The target was a STAS domain-containing protein from Streptomyces, possibly a single domain of it: MEAPRVTVDAETDGVCVVACSGEFDQDTVGLLRDACERETTGAQLLVLDVRGVTFADSSFLNALIRLRHTRPLALAGPLPAQLHRLLNLTGAIALFEVREAGAA

The starting design was an 86-residue minibinder: SRREEIAREILRLLLEEAERMREEGEIEEPIYETVVILIKHAGKLPSPEDFEEAVRFIMGLMAEQSPLPEEFKRRIEELLRELRGL

Folding the sequences together gives this model.
Amino acid sequence: MEAPRVTVDAETDGVCVVACSGEFDQDTVGLLRDACERETTGAQLLVLDVRGVTFADSSFLNALIRLRHTRPLALAGPLPAQLHRLLNLTGAIALFEVREAGAA
Amino acid sequence: SRREEIAREILRLLLEEAERMREEGEIEEPIYETVVILIKHAGKLPSPEDFEEAVRFIMGLMAEQSPLPEEFKRRIEELLRELRGL
């Protein structure tokens, strides 16, 4: 299991970039919740950089859905293959704005 | 067709259970709204294998909110098993 990591970049122009890497499941998704609650207060937009996510399950998707509901949220892509398949299969990809590399 | 009938019944049961969970306070409103969107999407999947995988994912989201009744789980498994046999 790849150890999960969540890092928060310094806020720039109202945007906080939150980078996720490793494997996220029921036991580890709390890292994302905690980082967003503690380190992104006041941000006008969260951008979750999920390019390093190597595994995600329903708990990770649940956390994304909750974040989307409570604050402006975008995902930085390209989406990793496993996460992309999960989002496409479920139809949840339609819920999220995905910003691709080179998008302005 | 028989596959379409089974799939429709599975989706009906999922929606019925999600609605019950909402009424009983067993599922958060934004998760409920998302479950409804995912149920609708699953109904458009042409592959029985993808359909089953989507159904299992939806049930997983619901189960993280509150435990699902055993009778409900048994019925869904029954229908999925029947679908696989076609």
């Amino acid at each position: 299991m790849e150890a999960p990591r969540v890092t928060v970049d310094a806020e720039t122009d109202g945007v906080c970039v939150v980078a996720c890497s490793g494997e996220f499941d029921q036991d580890t998704v709390g890292l994302l919740r905690d980082a967003c609650e503690r380190e992104t207060t006041g941000a006008q937009l969260l951008v979750l950089d999920v390019r390093g996510v190597t595994f995600a399950d329903s708990s990770f998707l649940n956390a994304l859905i909750r974040l989307r509901h409570t604050r402006p949220l975008a995902l930085a892509g390209p989406l990793p293959a496993q996460l992309h398949r999960l989002l496409n299969l479920t139809g949840a990809i339609a819920l999220f704005e995905v910003r691709e590399a080179g998008a302005a | 067709s028989r596959r379409e009938e089974i799939a429709r019944e599975i989706l009906r049961l999922l929606l019925e259970e999600a609605e019950r969970m909402r009424e009983e306070g067993e599922i958060e409103e934004p998760i409920y709204e998302t479950v409804v969107i995912l149920i609708k999407h699953a109904g458009k999947l042409p592959s029985p294998e993808d359909f089953e995988e989507a159904v299992r994912f939806i049930m997983g989201l619901m189960a993280e909110q509150s435990p699902l009744p055993e009778e409900f789980k048994r019925r869904i498994e029954e229908l999925l098993r029947e679908l696989r046999g076609l």

The site was mostly helical. On the target, one stretch ran from S58 through L61, N62 and I65 to H69, and another from R85 through L89, T90 and the loop residue G91 to L95. The binder covered them with its second and third helices, while its E28 and E53 formed salt bridges with target R66 and R85, respectively. All structures and binding effects described here were computed, not measured.

Each candidate carried one substitution in the binder and was compared with the parent sequence, the best design up to that point.

The first candidate, L38I in helix 2, was predicted to bind about as well as the parent sequence. Leucine had rested against target T90, G91 and A92, whereas isoleucine reached only T90. The lost contacts apparently mattered little, but with no gain, leucine stayed.

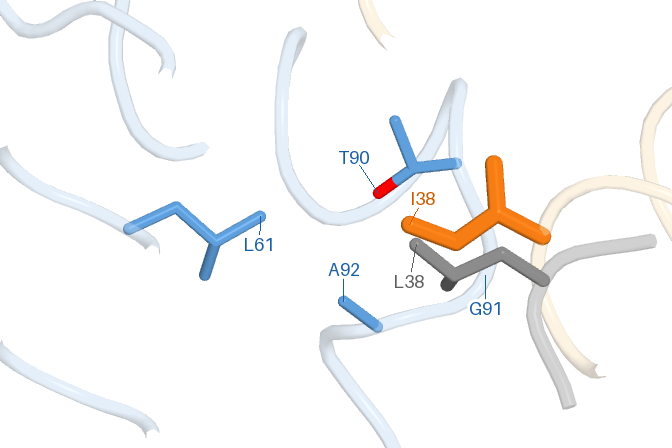
L38I, with the old side chain in gray, the new one in orange, and target T90, G91 and A92 in blue. These views use one predicted model apiece and draw its polar contacts as dashes; the text counts only contacts that most of the models share.

H41I, further along helix 2, was predicted to bind worse. Histidine had hydrogen-bonded to the backbone of target N88 and L89 and touched T90 and G91. The candidate could not be placed reliably, perhaps because a hydrocarbon side chain cannot supply such bonds.

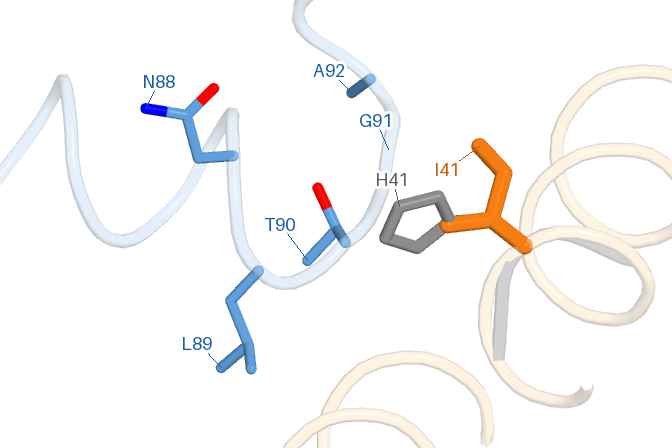
H41I overlaid on the parent's pose, beside target N88, L89, T90 and G91.

With T34L, also in helix 2, the design was predicted to bind worse. Threonine had sat against target I65 and L95. Leucine would seem to suit those nonpolar neighbors, but no dependable complex emerged, suggesting limited room.

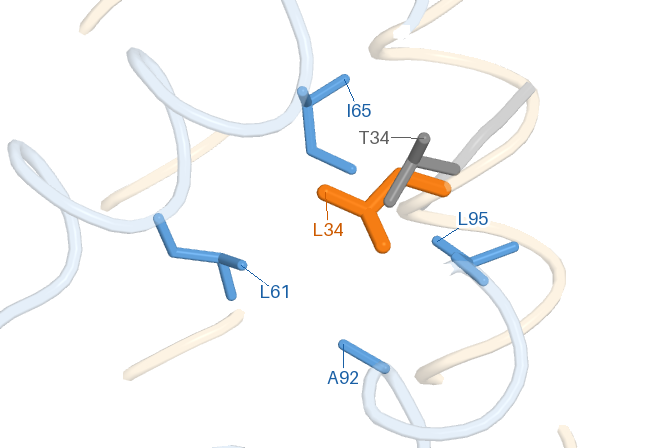
T34L near target L61, I65, A92 and L95.

The L38N candidate was predicted to bind worse. Its position on the target was uncertain. A short polar amide was plausibly a poor replacement for the nonpolar surface that leucine had offered target T90, G91 and A92.

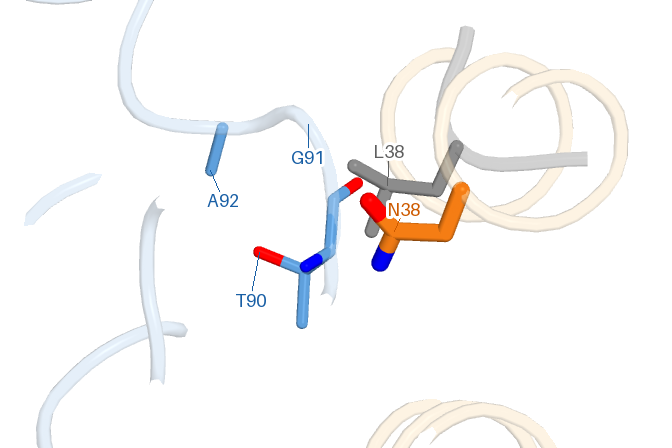
L38N beside target T90, G91 and A92.

T34M was predicted to bind worse than the parent sequence. Methionine is more flexible than leucine, yet it too left the binding arrangement unresolved. Flexibility apparently did not offset extra bulk where threonine had met target I65 and L95.

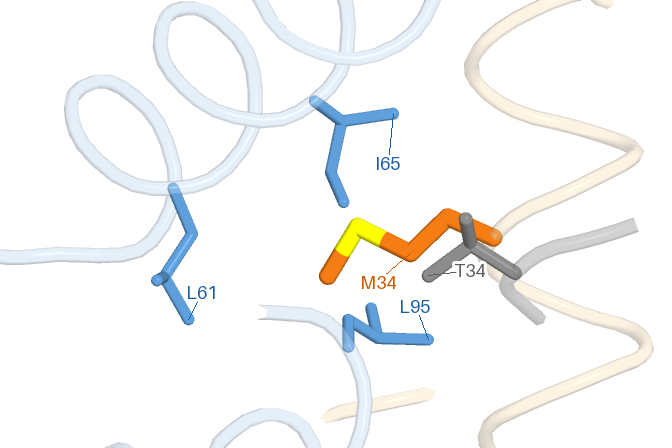
T34M with target L61, I65 and L95.

L38E was predicted to bind about equally well and was not kept. Glutamate retained only the contact with target T90, while elsewhere binder Q65 gained a hydrogen bond to target N62. That bond, or glutamate's longer nonpolar stem, may explain why it was tolerated where asparagine was not.

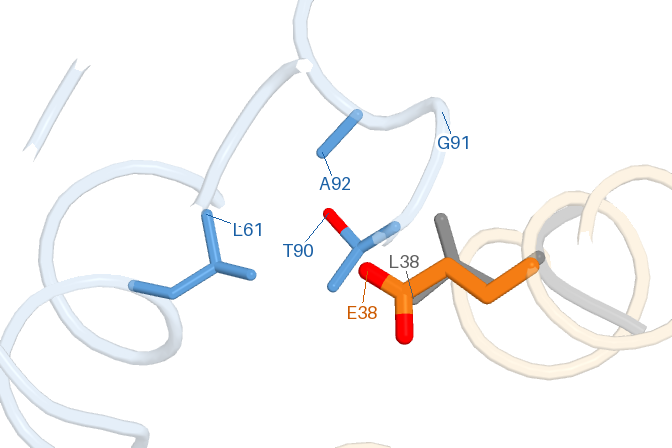
L38E near target T90, G91 and A92.

In helix 3, E64D left predicted binding essentially unchanged. Glutamate had touched and hydrogen-bonded to target S59, and the shorter aspartate bonded to target N62 instead. This looked like an even trade, and the parent sequence stood.

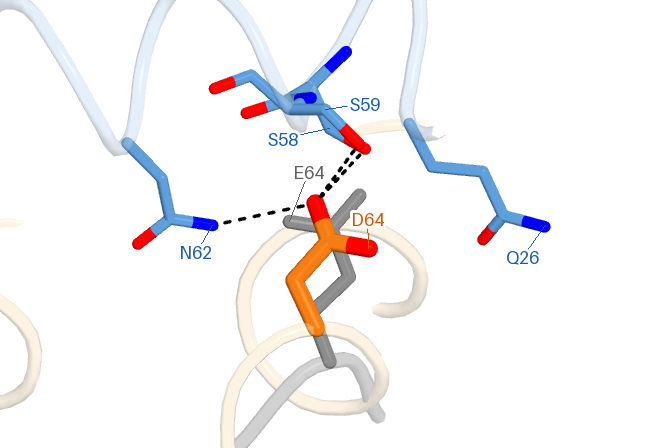
E64D among target Q26, S58, S59 and N62.

At the same position, E64N was predicted to bind better. Asparagine stayed against target S59 but directed its hydrogen bond to S58. Since the similarly sized aspartate had brought no gain, a neutral amide probably suited these serines better than a charge, which is costly to remove from water. E64N entered the parent sequence.

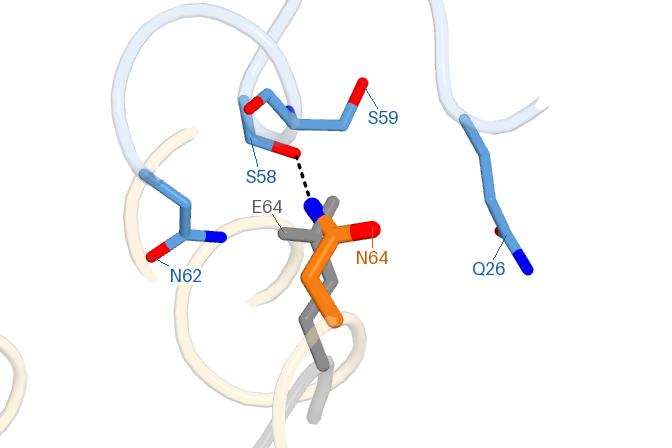
E64N among target Q26, S58, S59 and N62.

P30D, near the start of helix 2, was predicted to bind worse. Both proline and aspartate lay against target H69, so the contacts did not explain the difference. Proline's rigid ring may have helped shape the beginning of the helix.

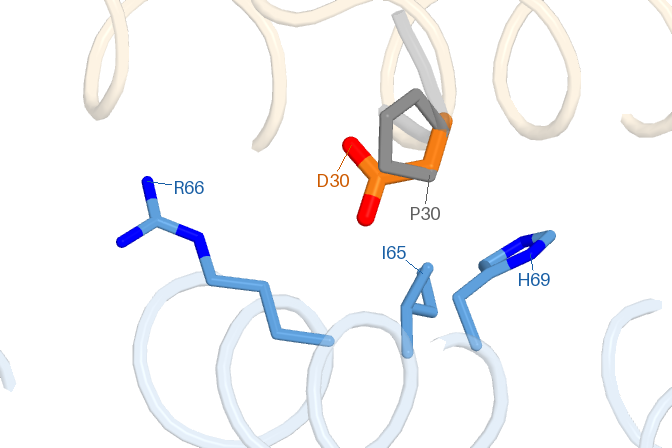
P30D beside target I65, R66 and H69.

L38I, now tested alongside N64, was predicted to bind much like the parent sequence. Leucine touched target T90 and A92 in this background, and isoleucine only T90. The A92 contact again seemed dispensable, and leucine remained.

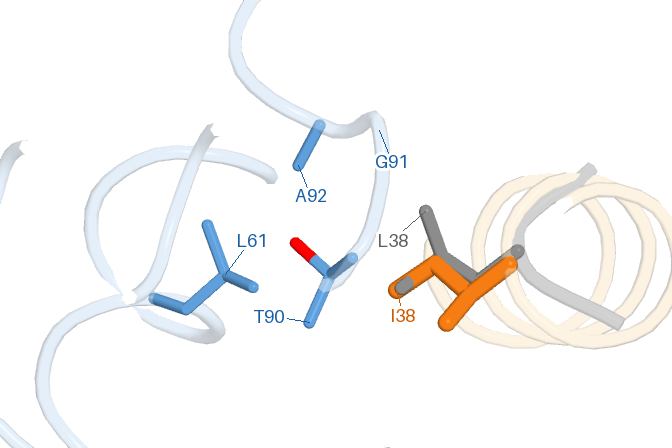
L38I with target L61, T90, G91 and A92.

The helix 3 substitution L61Q was predicted to bind far worse. The binder's leucine had nestled against target S58 and the target's own L61, and with glutamine no trustworthy placement was found. Burying an amide without hydrogen-bond partners is unfavorable, which probably accounted for the loss.

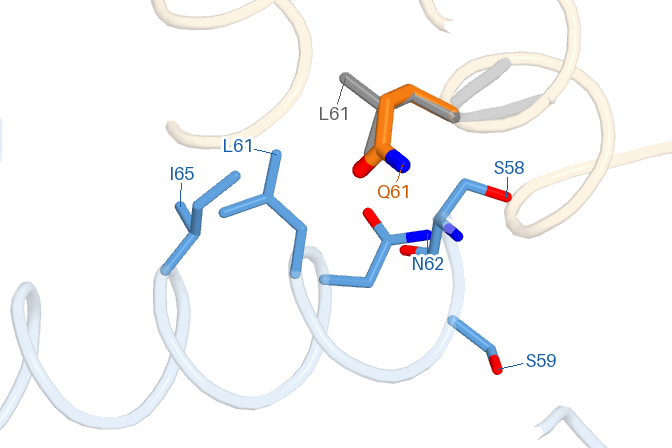
Binder L61Q overlaid on the parent's pose, near target S58, L61, N62 and I65.

T34F was predicted to bind worse. In the current parent sequence threonine touched only target I65, whereas phenylalanine reached L61, I65, A92 and L95. Wider contact thus did not guarantee a better fit. Together with leucine and methionine, the result suggested that large nonpolar side chains crowded this position.

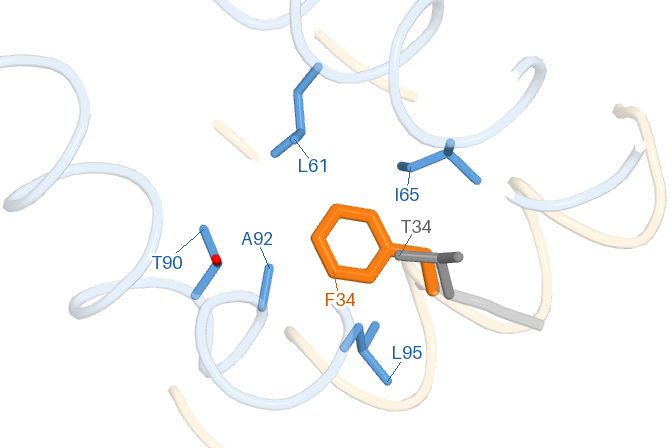
T34F among target L61, I65, A92 and L95.

With A54M in helix 3, the design was predicted to bind far worse. Alanine had only grazed target L89, and the methionine candidate had no well-defined bound position. A long side chain may have wedged the proteins apart or disturbed the binder's own helices, since light contact need not mean spare room.

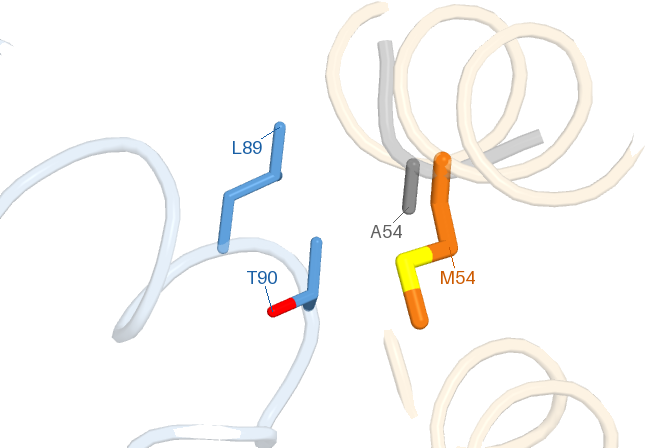
A54M beside target L89 and T90.

D50R, a turn earlier in that helix, was predicted to bind worse. Arginine preserved aspartate's contact with target L89, so the contacts gave no explanation. One possibility was repulsion between the new positive charge and nearby target R85.

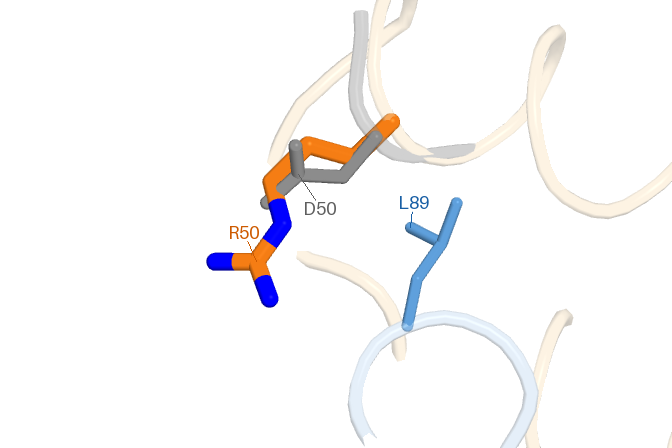
D50R next to target L89.

The H41N candidate was predicted to bind about as well as the parent sequence. Histidine had bonded to the backbone of target L89 and touched T90 and G91, while asparagine bonded to the T90 backbone and touched G91. One backbone bond apparently stood in for another. Histidine was retained.

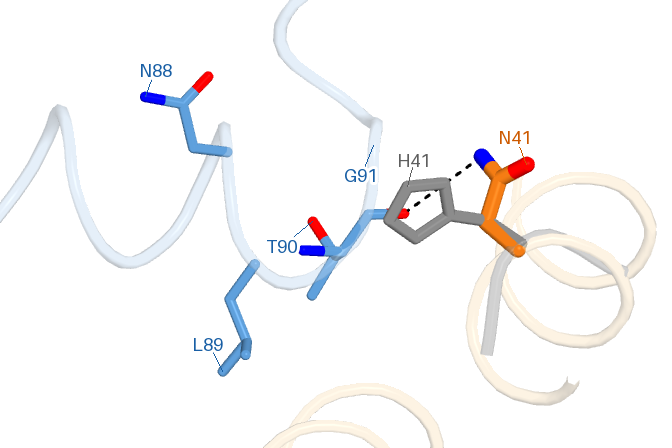
H41N with target N88, L89, T90 and G91.

I31N, early in helix 2, was predicted to bind far worse. Isoleucine had pressed against target N62 and I65, and without it the complex could not be modelled with confidence. The small polar replacement probably removed a hydrophobic anchor on target I65.

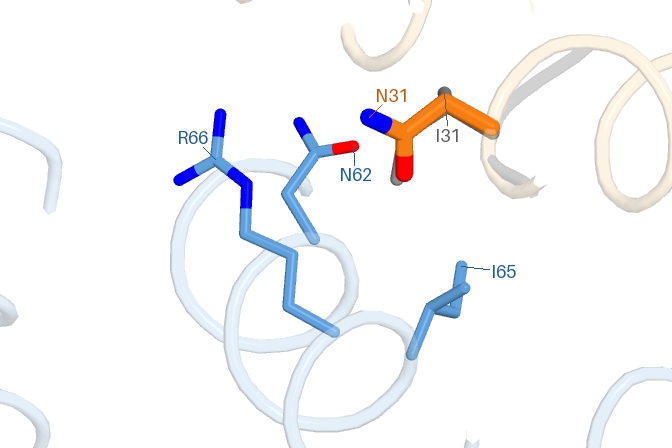
I31N overlaid on the parent's pose, beside target N62, I65 and R66.

H41Y was predicted to bind worse. Tyrosine lay against target L89, T90 and G91 but lost histidine's bond to the L89 backbone, although binder N64 gained one to the backbone of target S58. Across the residues tried at position 41, those whose side chains bonded to the target backbone fared best, suggesting that this bond mattered more than size.

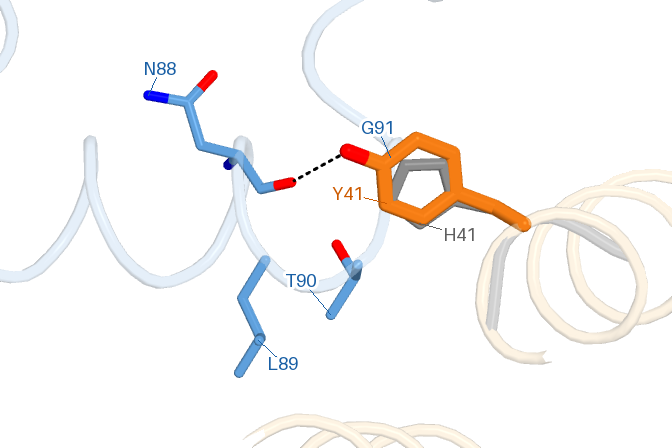
H41Y beside target N88, L89, T90 and G91.

The L61M candidate was predicted to bind far better. Methionine kept leucine's contacts with target S58 and L61 and also reached N62, to which the binder's backbone now made a hydrogen bond. Unbranched and, unlike glutamine, nonpolar, it may have let helix 3 settle more closely. L61M joined E64N in the parent sequence.

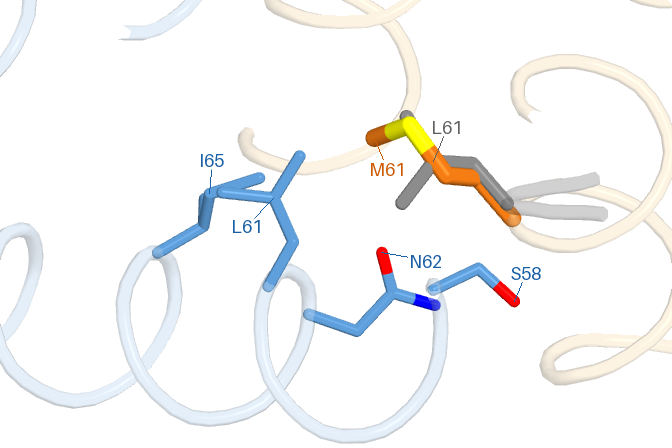
Binder L61M among target S58, L61, N62 and I65.

F57I, in helix 3, was predicted to bind better. Phenylalanine had touched target D57, S58, L61, L86 and T90, of which isoleucine kept L86 and T90. Elsewhere, binder D50 gained a salt bridge with target R85, and binder T34 lost a contact with target L95 present in the latest parent sequence. The smaller side chain may have allowed a favorable shift of the helices. F57I was carried forward.

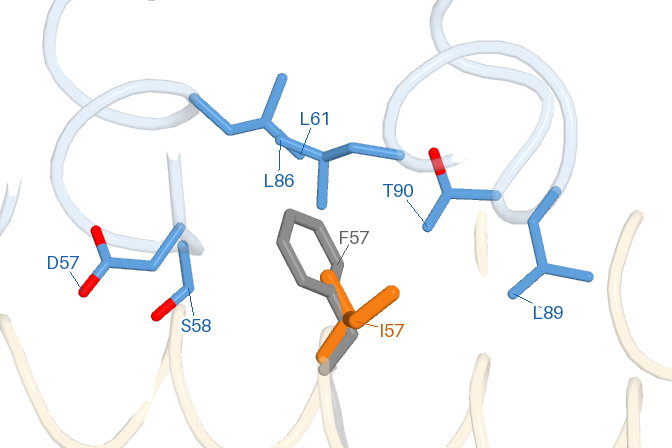
Binder F57I with target D57, S58, L61, L86 and T90.

The best design overall combined F57I, L61M and E64N. It had a confidently modelled interface and was predicted to bind far better than the starting design.

Its sequence was: SRREEIAREILRLLLEEAERMREEGEIEEPIYETVVILIKHAGKLPSPEDFEEAVRIIMGMMANQSPLPEEFKRRIEELLRELRGL

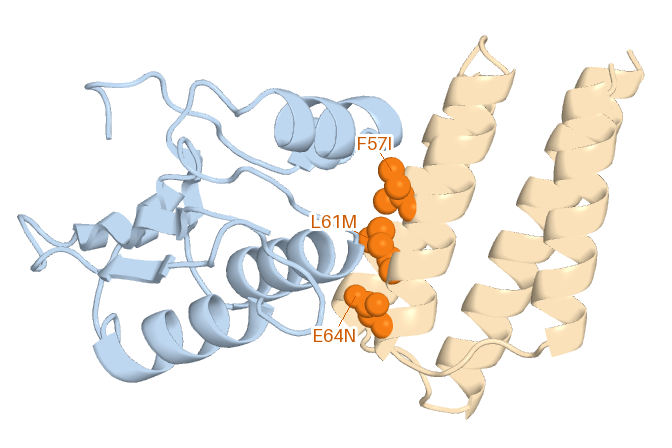
The final complex, with the target in pale blue, the binder in pale orange, and the F57I, L61M and E64N side chains as orange spheres.

For this target, the predictions favored a hydrophobic center of moderately sized side chains: binder I31 against target N62 and I65, binder M61 against target S58, L61 and N62, and binder I57 against target L86 and T90. Beside these, they favored keeping binder T34 and A54 small and retaining P30 against target H69. Binder position 38 was more permissive, accepting leucine, isoleucine or glutamate, though not asparagine.

Around that center, they favored histidine or asparagine at binder position 41, bonding to the target backbone at L89 or T90, and neutral asparagine at binder position 64, next to target S59. The best model also paired binder E28 with target R66 and binder D50 and E53 with target R85, although E28 and E53 were never varied. The binder changes to avoid, on these predictions, were above all polar amides at 31 or 61 and bulk at 54, followed by large nonpolar residues at 34, aspartate at 30, arginine at 50, and side chains at 41 that gave up the backbone hydrogen bond.